Q: What is the target, and where does the binder sit?

A: It is a bacterial thioredoxin peroxidase, an enzyme that reduces peroxides. The site spans helices, strands and loops, mixing hydrophobic and charged side chains. All structures and binding changes here are computed predictions, not observations.

Q: Here is the target: MVLVTRPAPDFTAAAVLGNGEIVENFNFKKHTNGKATVVFFWPMDFTFVCPSELIAFDKRYEEFQKRGVEVVGVSFDSEFVHNAWRKTPVDKGGIGEVKYAMVADIKREIQQAYGIEHPEAGVALRGSFLIDKAGIVRHQVGERSAAGS
And the starting minibinder, our first working design: LKLKIKAKNNYAKLQILINFLDLFAQGKLKKAKKSLKNFVEDKKGYKELEKKIKKIEKGDISYKEYKDFMKEILDMAYDLFIDIMISSIDEELN

A model of the two together, with the target as the first chain:
């Protein structure tokens, strides 16, 4: 599903914040507070390939921050698995203490709303959504998506 | 491993790397290597790629060496991806 030109779906779920705090009621719209946002998805924590994307966003986090852009990551894993991954060193397959929030899409409602769910595997496809200050999706890149990429 | 990809912009460079990674993931190692041949600027980098691909084909590669190779390619791709994202932010939101 293409969301470009449409409102980004709002959501509420548990999350681990960039400061390491686990919260039960992370709300996307309230967290971003009128800022532009990048929301990105990956299939599963603790896989061999996934860490590179999360680490890349963290390495360049200050470039987003300087532009007033929030970064929010999402997978179906629990906030406790997210937290464990953050506490795992990069050289041991972890991601380190990334500076952005990691949201637990346990019910898979967020990946479904963003149209990024794998039809058979029930995990998110890799995808990134650039959302402006008005909450409108301006750009999206998805796995196996040729349109707009 | 350091590959300098010759292309007109960062989007084109990223598509070249994605195509390589897709072929590589399918086990099509010779096709993956060939897909980069005309796009790598420096011969030294391409020769290093060839050597690593041959080691993988022969099974003469440790798990650590394989992980380091994959990480190097993925890191290049994601650096380009973030560059493109930042450019999009500058164009779309400013």
């Amino acid at each position: 599903m293409v969301l470009v030109t449409r409102p980004a779906p709002d959501f509420t779920a548990a999350a681990v914040l960039g400061n390491g705090e686990i919260v039960e009621n992370f709300n996307f719209k309230k967290h971003t507070n009128g800022k532009a946002t990048v929301v990105f998805f990956w299939p599963m924590d603790f896989t061999f390939v996934c860490p590179s994307e999360l680490i890349a966003f963290d390495k360049r986090y200050e470039e987003f921050q300087k532009r007033g852009v929030e970064v929010v990551g999402v997978s179906f894993d629990s906030e406790f698995v997210h937290n464990a991954w953050r506490k795992t060193p990069v050289d041991k397959g972890g991601i380190g203490e990334v500076k952005y929030a990691m949201v637990a899409d346990i019910k898979r409602e967020i990946q479904q709303a963003y149209g990024i769910e794998h039809p058979e595997a029930g995990v998110a496809l890799r995808g990134s959504f650039l959302i402006d200050k008005a909450g409108i999706v301006r750009h999206q890149v998805g796995e196996r998506s040729a349109a707009g990429s | 491993l350091k590959l300098k990809i010759k292309a007109k912009n960062n989007y084109a460079k990223l598509q070249i790397l994605i195509n390589f990674l897709d072929l590589f993931a399918q086990g099509k190692l010779k096709k993956a290597k060939k897909s980069l041949k005309n796009f790598v600027e420096d011969k030294k980098g391409y020769k290093e790629l060839e050597k690593k691909i041959k080691k993988i084909e022969k099974g003469d590669i440790s798990y650590k060496e394989y992980k380091d190779f994959m990480k190097e390619i993925l890191d290049m791709a994601y650096d380009l991806f973030i560059d493109i994202m930042i450019s999009s932010i500058d164009e779309e939101l400013n």
How do they meet?

A: Through the binder's fourth helix. Its Phe81, Ile82, Met85, Ile86 and Ile89 cover a patch around target Phe57 and Phe64, while its Asp83 and Asp90 form salt bridges with target Arg60 and Arg67.

Q: In the first trial, what does changing binder Lys67 to Ala, Asp75 to Ala and Ile82 to Met do?

A: It leaves predicted binding about unchanged, so the working design stays. Ala67 still touches target Phe48, and Met82 keeps isoleucine's contacts. Ala75 loses a hydrogen bond to target Ser52, suggesting that bond is dispensable.

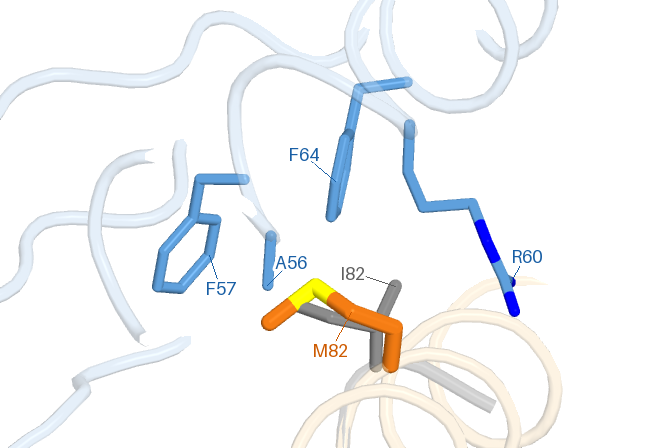
Ile82 to Met, with the old side chain gray, the new one orange, and target Ala56, Phe57, Arg60 and Phe64 blue. Only one of the repeated predictions is pictured each time, with dashes for its possible hydrogen bonds; some don't hold up in repeat predictions, and the text doesn't count them.

Q: Which way does affinity move with Tyr11 to Glu, Tyr63 to Phe and Ile86 to Tyr?

A: Sharply downward, by prediction, with no reliable placement of the binder. Of the replaced residues only Ile86 had lasting contacts, with target Glu63 and Phe64. Tyrosine may fit poorly there, but its effect isn't isolated.

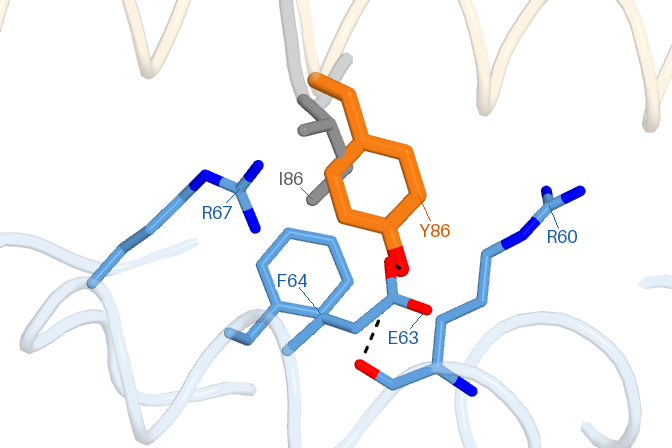
Ile86 to Tyr, beside target Arg60, Glu63, Phe64 and Arg67.

Q: Is the variant with Ile86 to Val, Asp90 to Ile and Glu92 to Gly a stronger binder?

A: No, it is predicted to be far weaker, and its position is uncertain. Valine offers target Phe64 less surface, isoleucine cannot keep the salt bridge to target Arg67, and glycine may loosen the helix. Any of these could contribute.

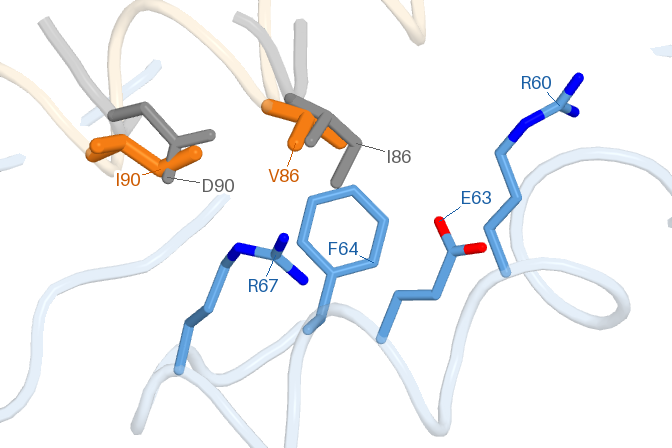
Ile86 to Val and Asp90 to Ile, near target Phe64 and Arg67.

Q: Explain what Leu21 to Thr, Ala25 to Val, Phe81 to Ile and Ile86 to Phe do.

A: They impair predicted binding. Phe86 adds contacts with target Arg60 and Arg67, but Ile81 loses target Phe57 and Ser128, keeping only Val141, which may cost more. Binder positions 21 and 25, in the first helix, make no lasting target contact.

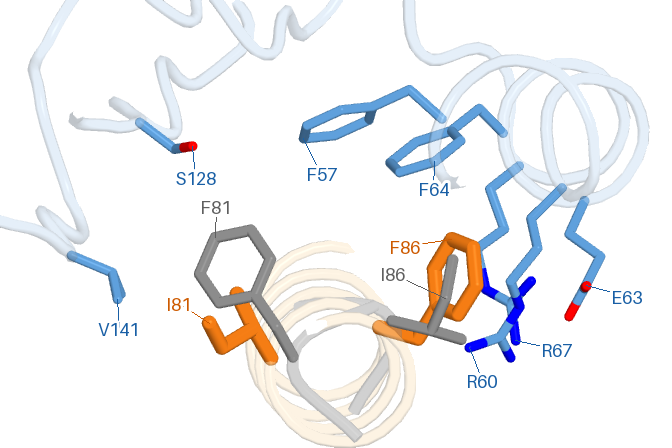
Ile86 to Phe and Phe81 to Ile, with target Phe57, Phe64 and Val141.

Q: Which way does affinity move with Met70 to Trp, Tyr78 to Lys and Ser88 to Glu?

A: Steeply downward, by prediction, with no dependable pose. Tyr78 lay against target Ser52 and Glu53, and losing its ring may hurt, as might bulky tryptophan beside target Phe48. Binder Ser88 only grazed the target.

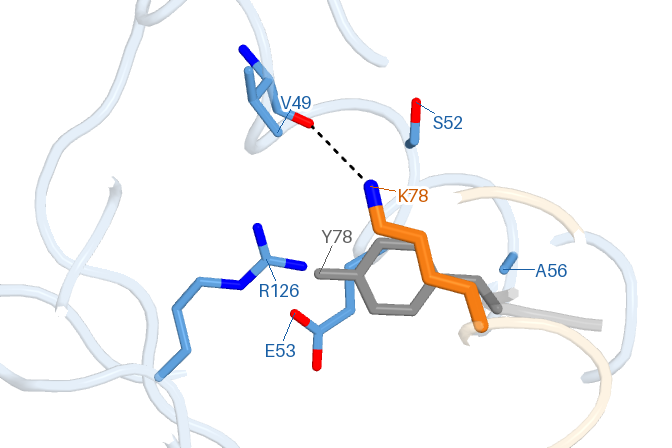
Tyr78 to Lys, near target Val49, Ser52, Glu53 and Arg126.

Q: Is the variant with Met70 to Lys, Tyr78 to Phe and Phe81 to Lys stronger than the working design?

A: Yes, it is predicted to be stronger, and it becomes the working design. Lys81 trades hydrophobic packing for salt bridges with target Glu53 and Glu143. Phe78 keeps target Ser52 and Glu53 and adds Val49 and Arg126, while binder Lys70 still rests against target Phe48. Both charge pairing and wider ring contact plausibly help, though neither is isolated.

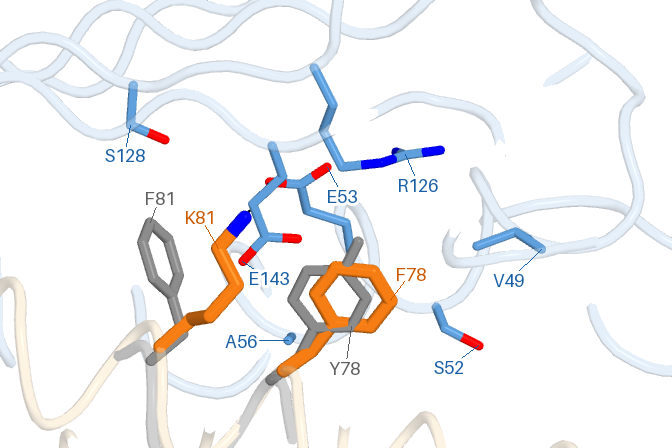
Tyr78 to Phe and Phe81 to Lys, with target Val49, Glu53, Arg126 and Glu143.

Q: What do Asp83 to Tyr, Ile86 to His and Asp90 to Gln do?

A: They greatly impair predicted binding, leaving no trustworthy pose. The charges that paired with target Arg60 and Arg67 are gone, and polar histidine probably suits target Phe64 poorly.

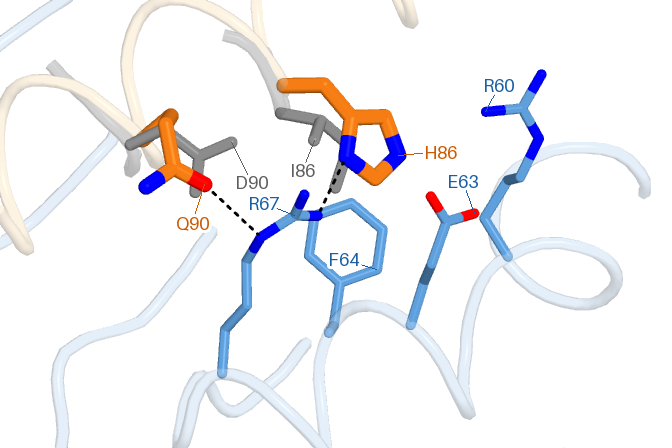
Ile86 to His and Asp90 to Gln, near target Phe64 and Arg67.

Q: Where does affinity go with Gln26 to Glu, Phe69 to Asn and Ile86 to Phe?

A: Upward, as modelled, giving a new working design. Phe86 reaches target Arg60 and Arg67 besides Glu63 and Phe64. Binder positions 26 and 69 don't consistently touch the target, yet the first helix settles against target Val141, while binder Lys81 loses target Glu143. No single change can claim the gain.

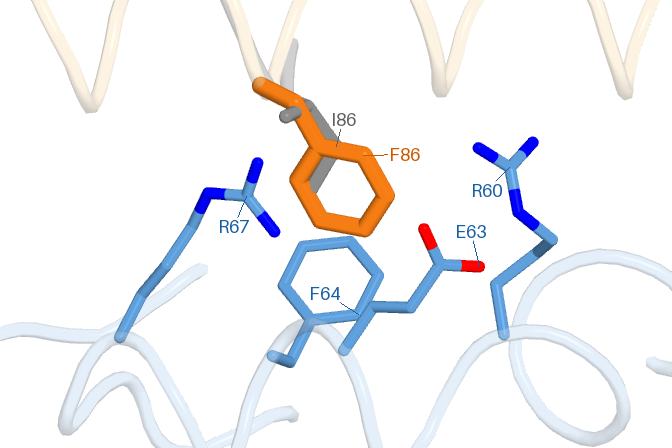
Ile86 to Phe, beside target Arg60, Glu63, Phe64 and Arg67.

Q: Do Ile18 to Lys, Met85 to Asn, Phe86 to Asn and Asp90 to Glu make a stronger binder?

A: No, a far weaker one is predicted, with uncertain placement. Ile18 covered target Val141, Met85 target Val38 and Phe57, and Phe86 target Phe64. Polar replacements probably undo that packing.

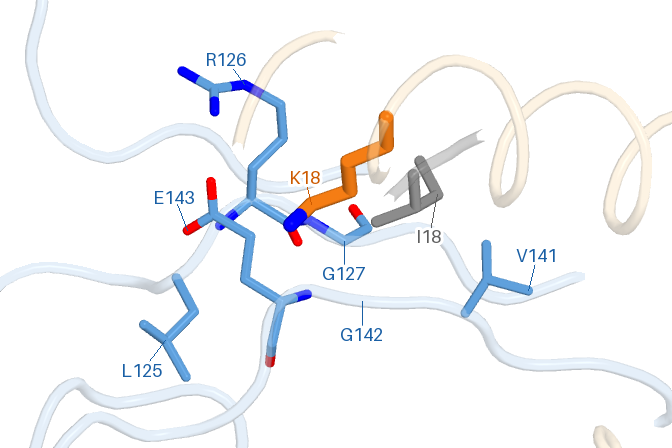
Ile18 to Lys, laid onto the earlier design's pose, near target Val141, Gly142 and Glu143.

Q: Explain what Asn69 to Phe, Phe78 to Tyr and Phe86 to Ile do.

A: They impair predicted binding. Tyr78 loses target Val49, Ile86 loses target Arg60, and binder Tyr11, Leu14 and Gln15 leave target Val141. Any of these losses may contribute.

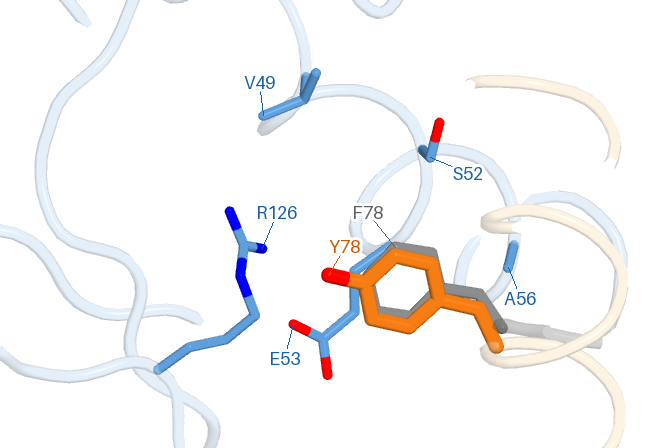
Phe78 to Tyr, with target Val49, Ser52, Glu53 and Arg126.

Q: Which way does affinity move with Asp22 to Thr, Glu92 to Ile and Leu93 to Glu?

A: Predicted affinity stays about the same, and the changes are dropped. Thr22 removes a like charge near target Glu143 and Ile92 meets target Leu130 and Arg138, but Glu93 gives up target Leu130 and Asp132. These effects may cancel.

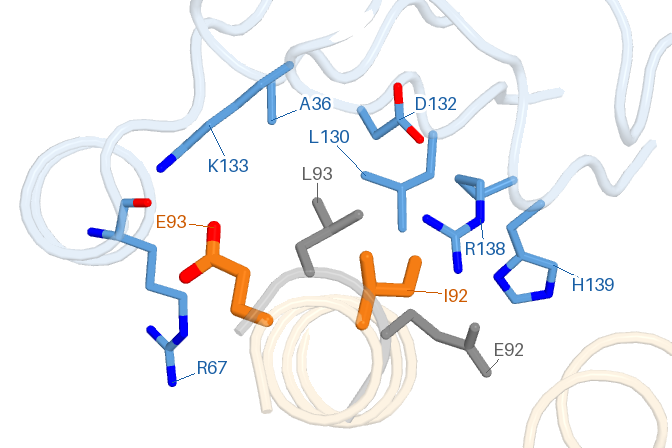
Leu93 to Glu and Glu92 to Ile, near target Leu130, Asp132 and Arg138.

Q: Is the variant with Lys71 to Gly, Phe86 to Asn and Leu93 to Asp stronger?

A: No, it is computed to be far weaker, without a reliable pose. It removes hydrophobic side chains that met target Phe64 and Leu130, a likely cost, and glycine may destabilize the helix.

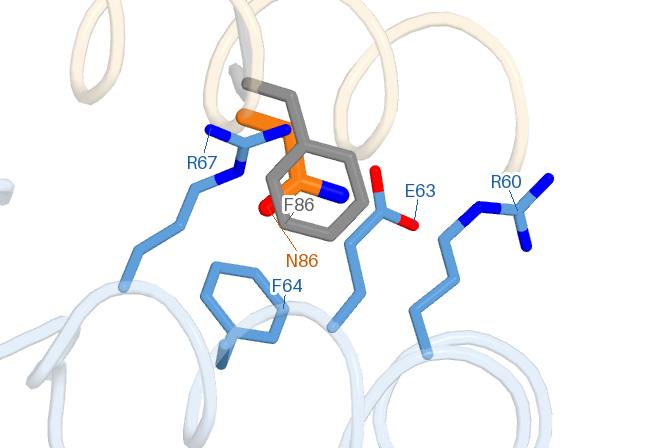
Phe86 to Asn, beside target Arg60, Glu63, Phe64 and Arg67.

Q: What do Glu50 to Lys, Lys52 to Leu, Tyr66 to Lys and Phe86 to Ile do?

A: They enhance predicted binding and enter the working design. Ile86 keeps phenylalanine's contacts, binder Asp79 and Asp83 now lean on target Arg60, and binder Ser88 hydrogen-bonds to target His139. The other changed residues never settle against the target, so contacts don't reveal which change helps.

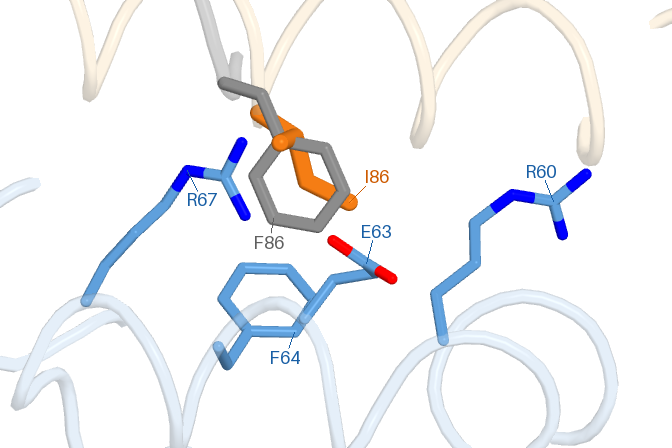
Phe86 to Ile, beside target Arg60, Glu63, Phe64 and Arg67.

Q: Where does affinity go with Glu26 to Gly, Phe78 to Arg and Asp79 to Tyr?

A: Downward, by prediction. Arg78 pairs with target Glu143 but loses most of the ring's contacts and sits near the like charge of target Arg126. Tyr79 forfeits salt bridges to target Lys59 and Arg60, another likely cost.

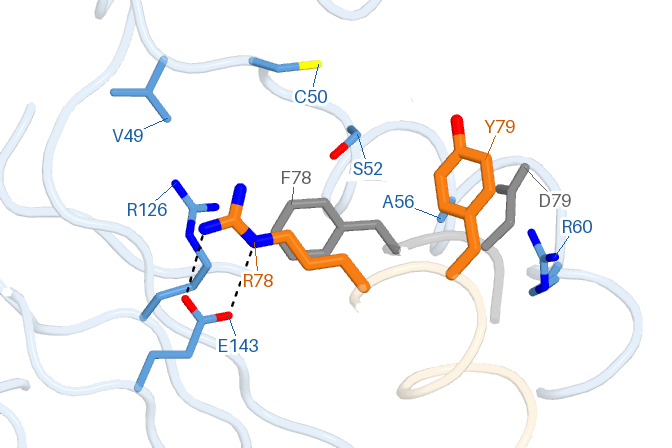
Phe78 to Arg and Asp79 to Tyr, with target Arg60, Arg126 and Glu143.

Q: Do Leu74 to Tyr, Ile82 to Glu and Met85 to His make a stronger binder?

A: No, a weaker one is expected. Tyr74 keeps leucine's contacts, but Glu82 loses target Phe64 and approaches negative target Glu53, while His85 loses target Val38 and Phe64. This patch seems to prefer nonpolar partners.

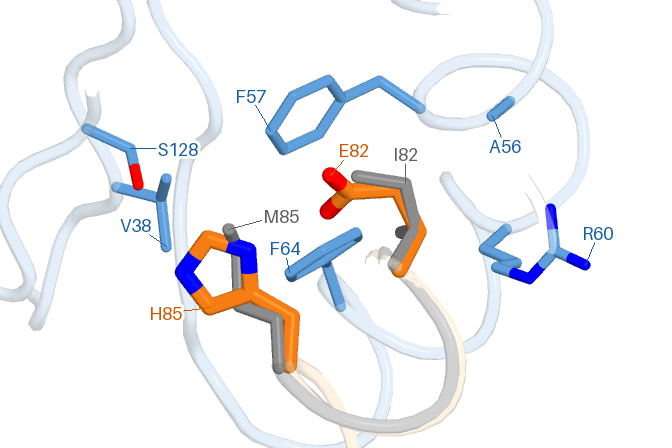
Ile82 to Glu and Met85 to His, near target Val38, Phe57 and Phe64.

Q: Which design is best overall?

A: The thirteenth trial's, predicted to bind far better than the start: LKLKIKAKNNYAKLQILINFLDLFAEGKLKKAKKSLKNFVEDKKGYKELKKLIKKIEKGDISYKEKKDNKKEILDMAFDLKIDIMISSIDEELN

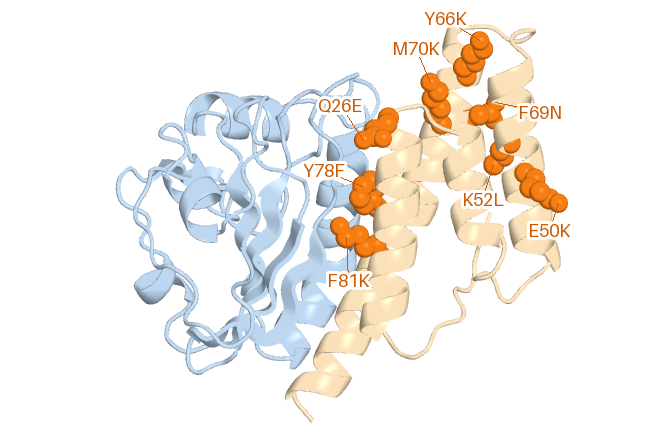
The final complex, target pale blue and binder pale orange, with side chains that differ from the start as orange spheres.

Q: What does this target want from a binder?

A: The predictions favor hydrophobic side chains at binder positions 82, 85, 86 and 89 around target Phe64, with isoleucine or phenylalanine at 86, and binder Ile18 against target Val141. In the binder they also favor Phe78, Lys81 paired with target Glu53, and aspartates at 79, 83 and 90 facing target Lys59, Arg60 and Arg67. Though changes came in groups, the predictions argue against polar residues at 82, 85 and 86, positive charge at 78, and removing those aspartates.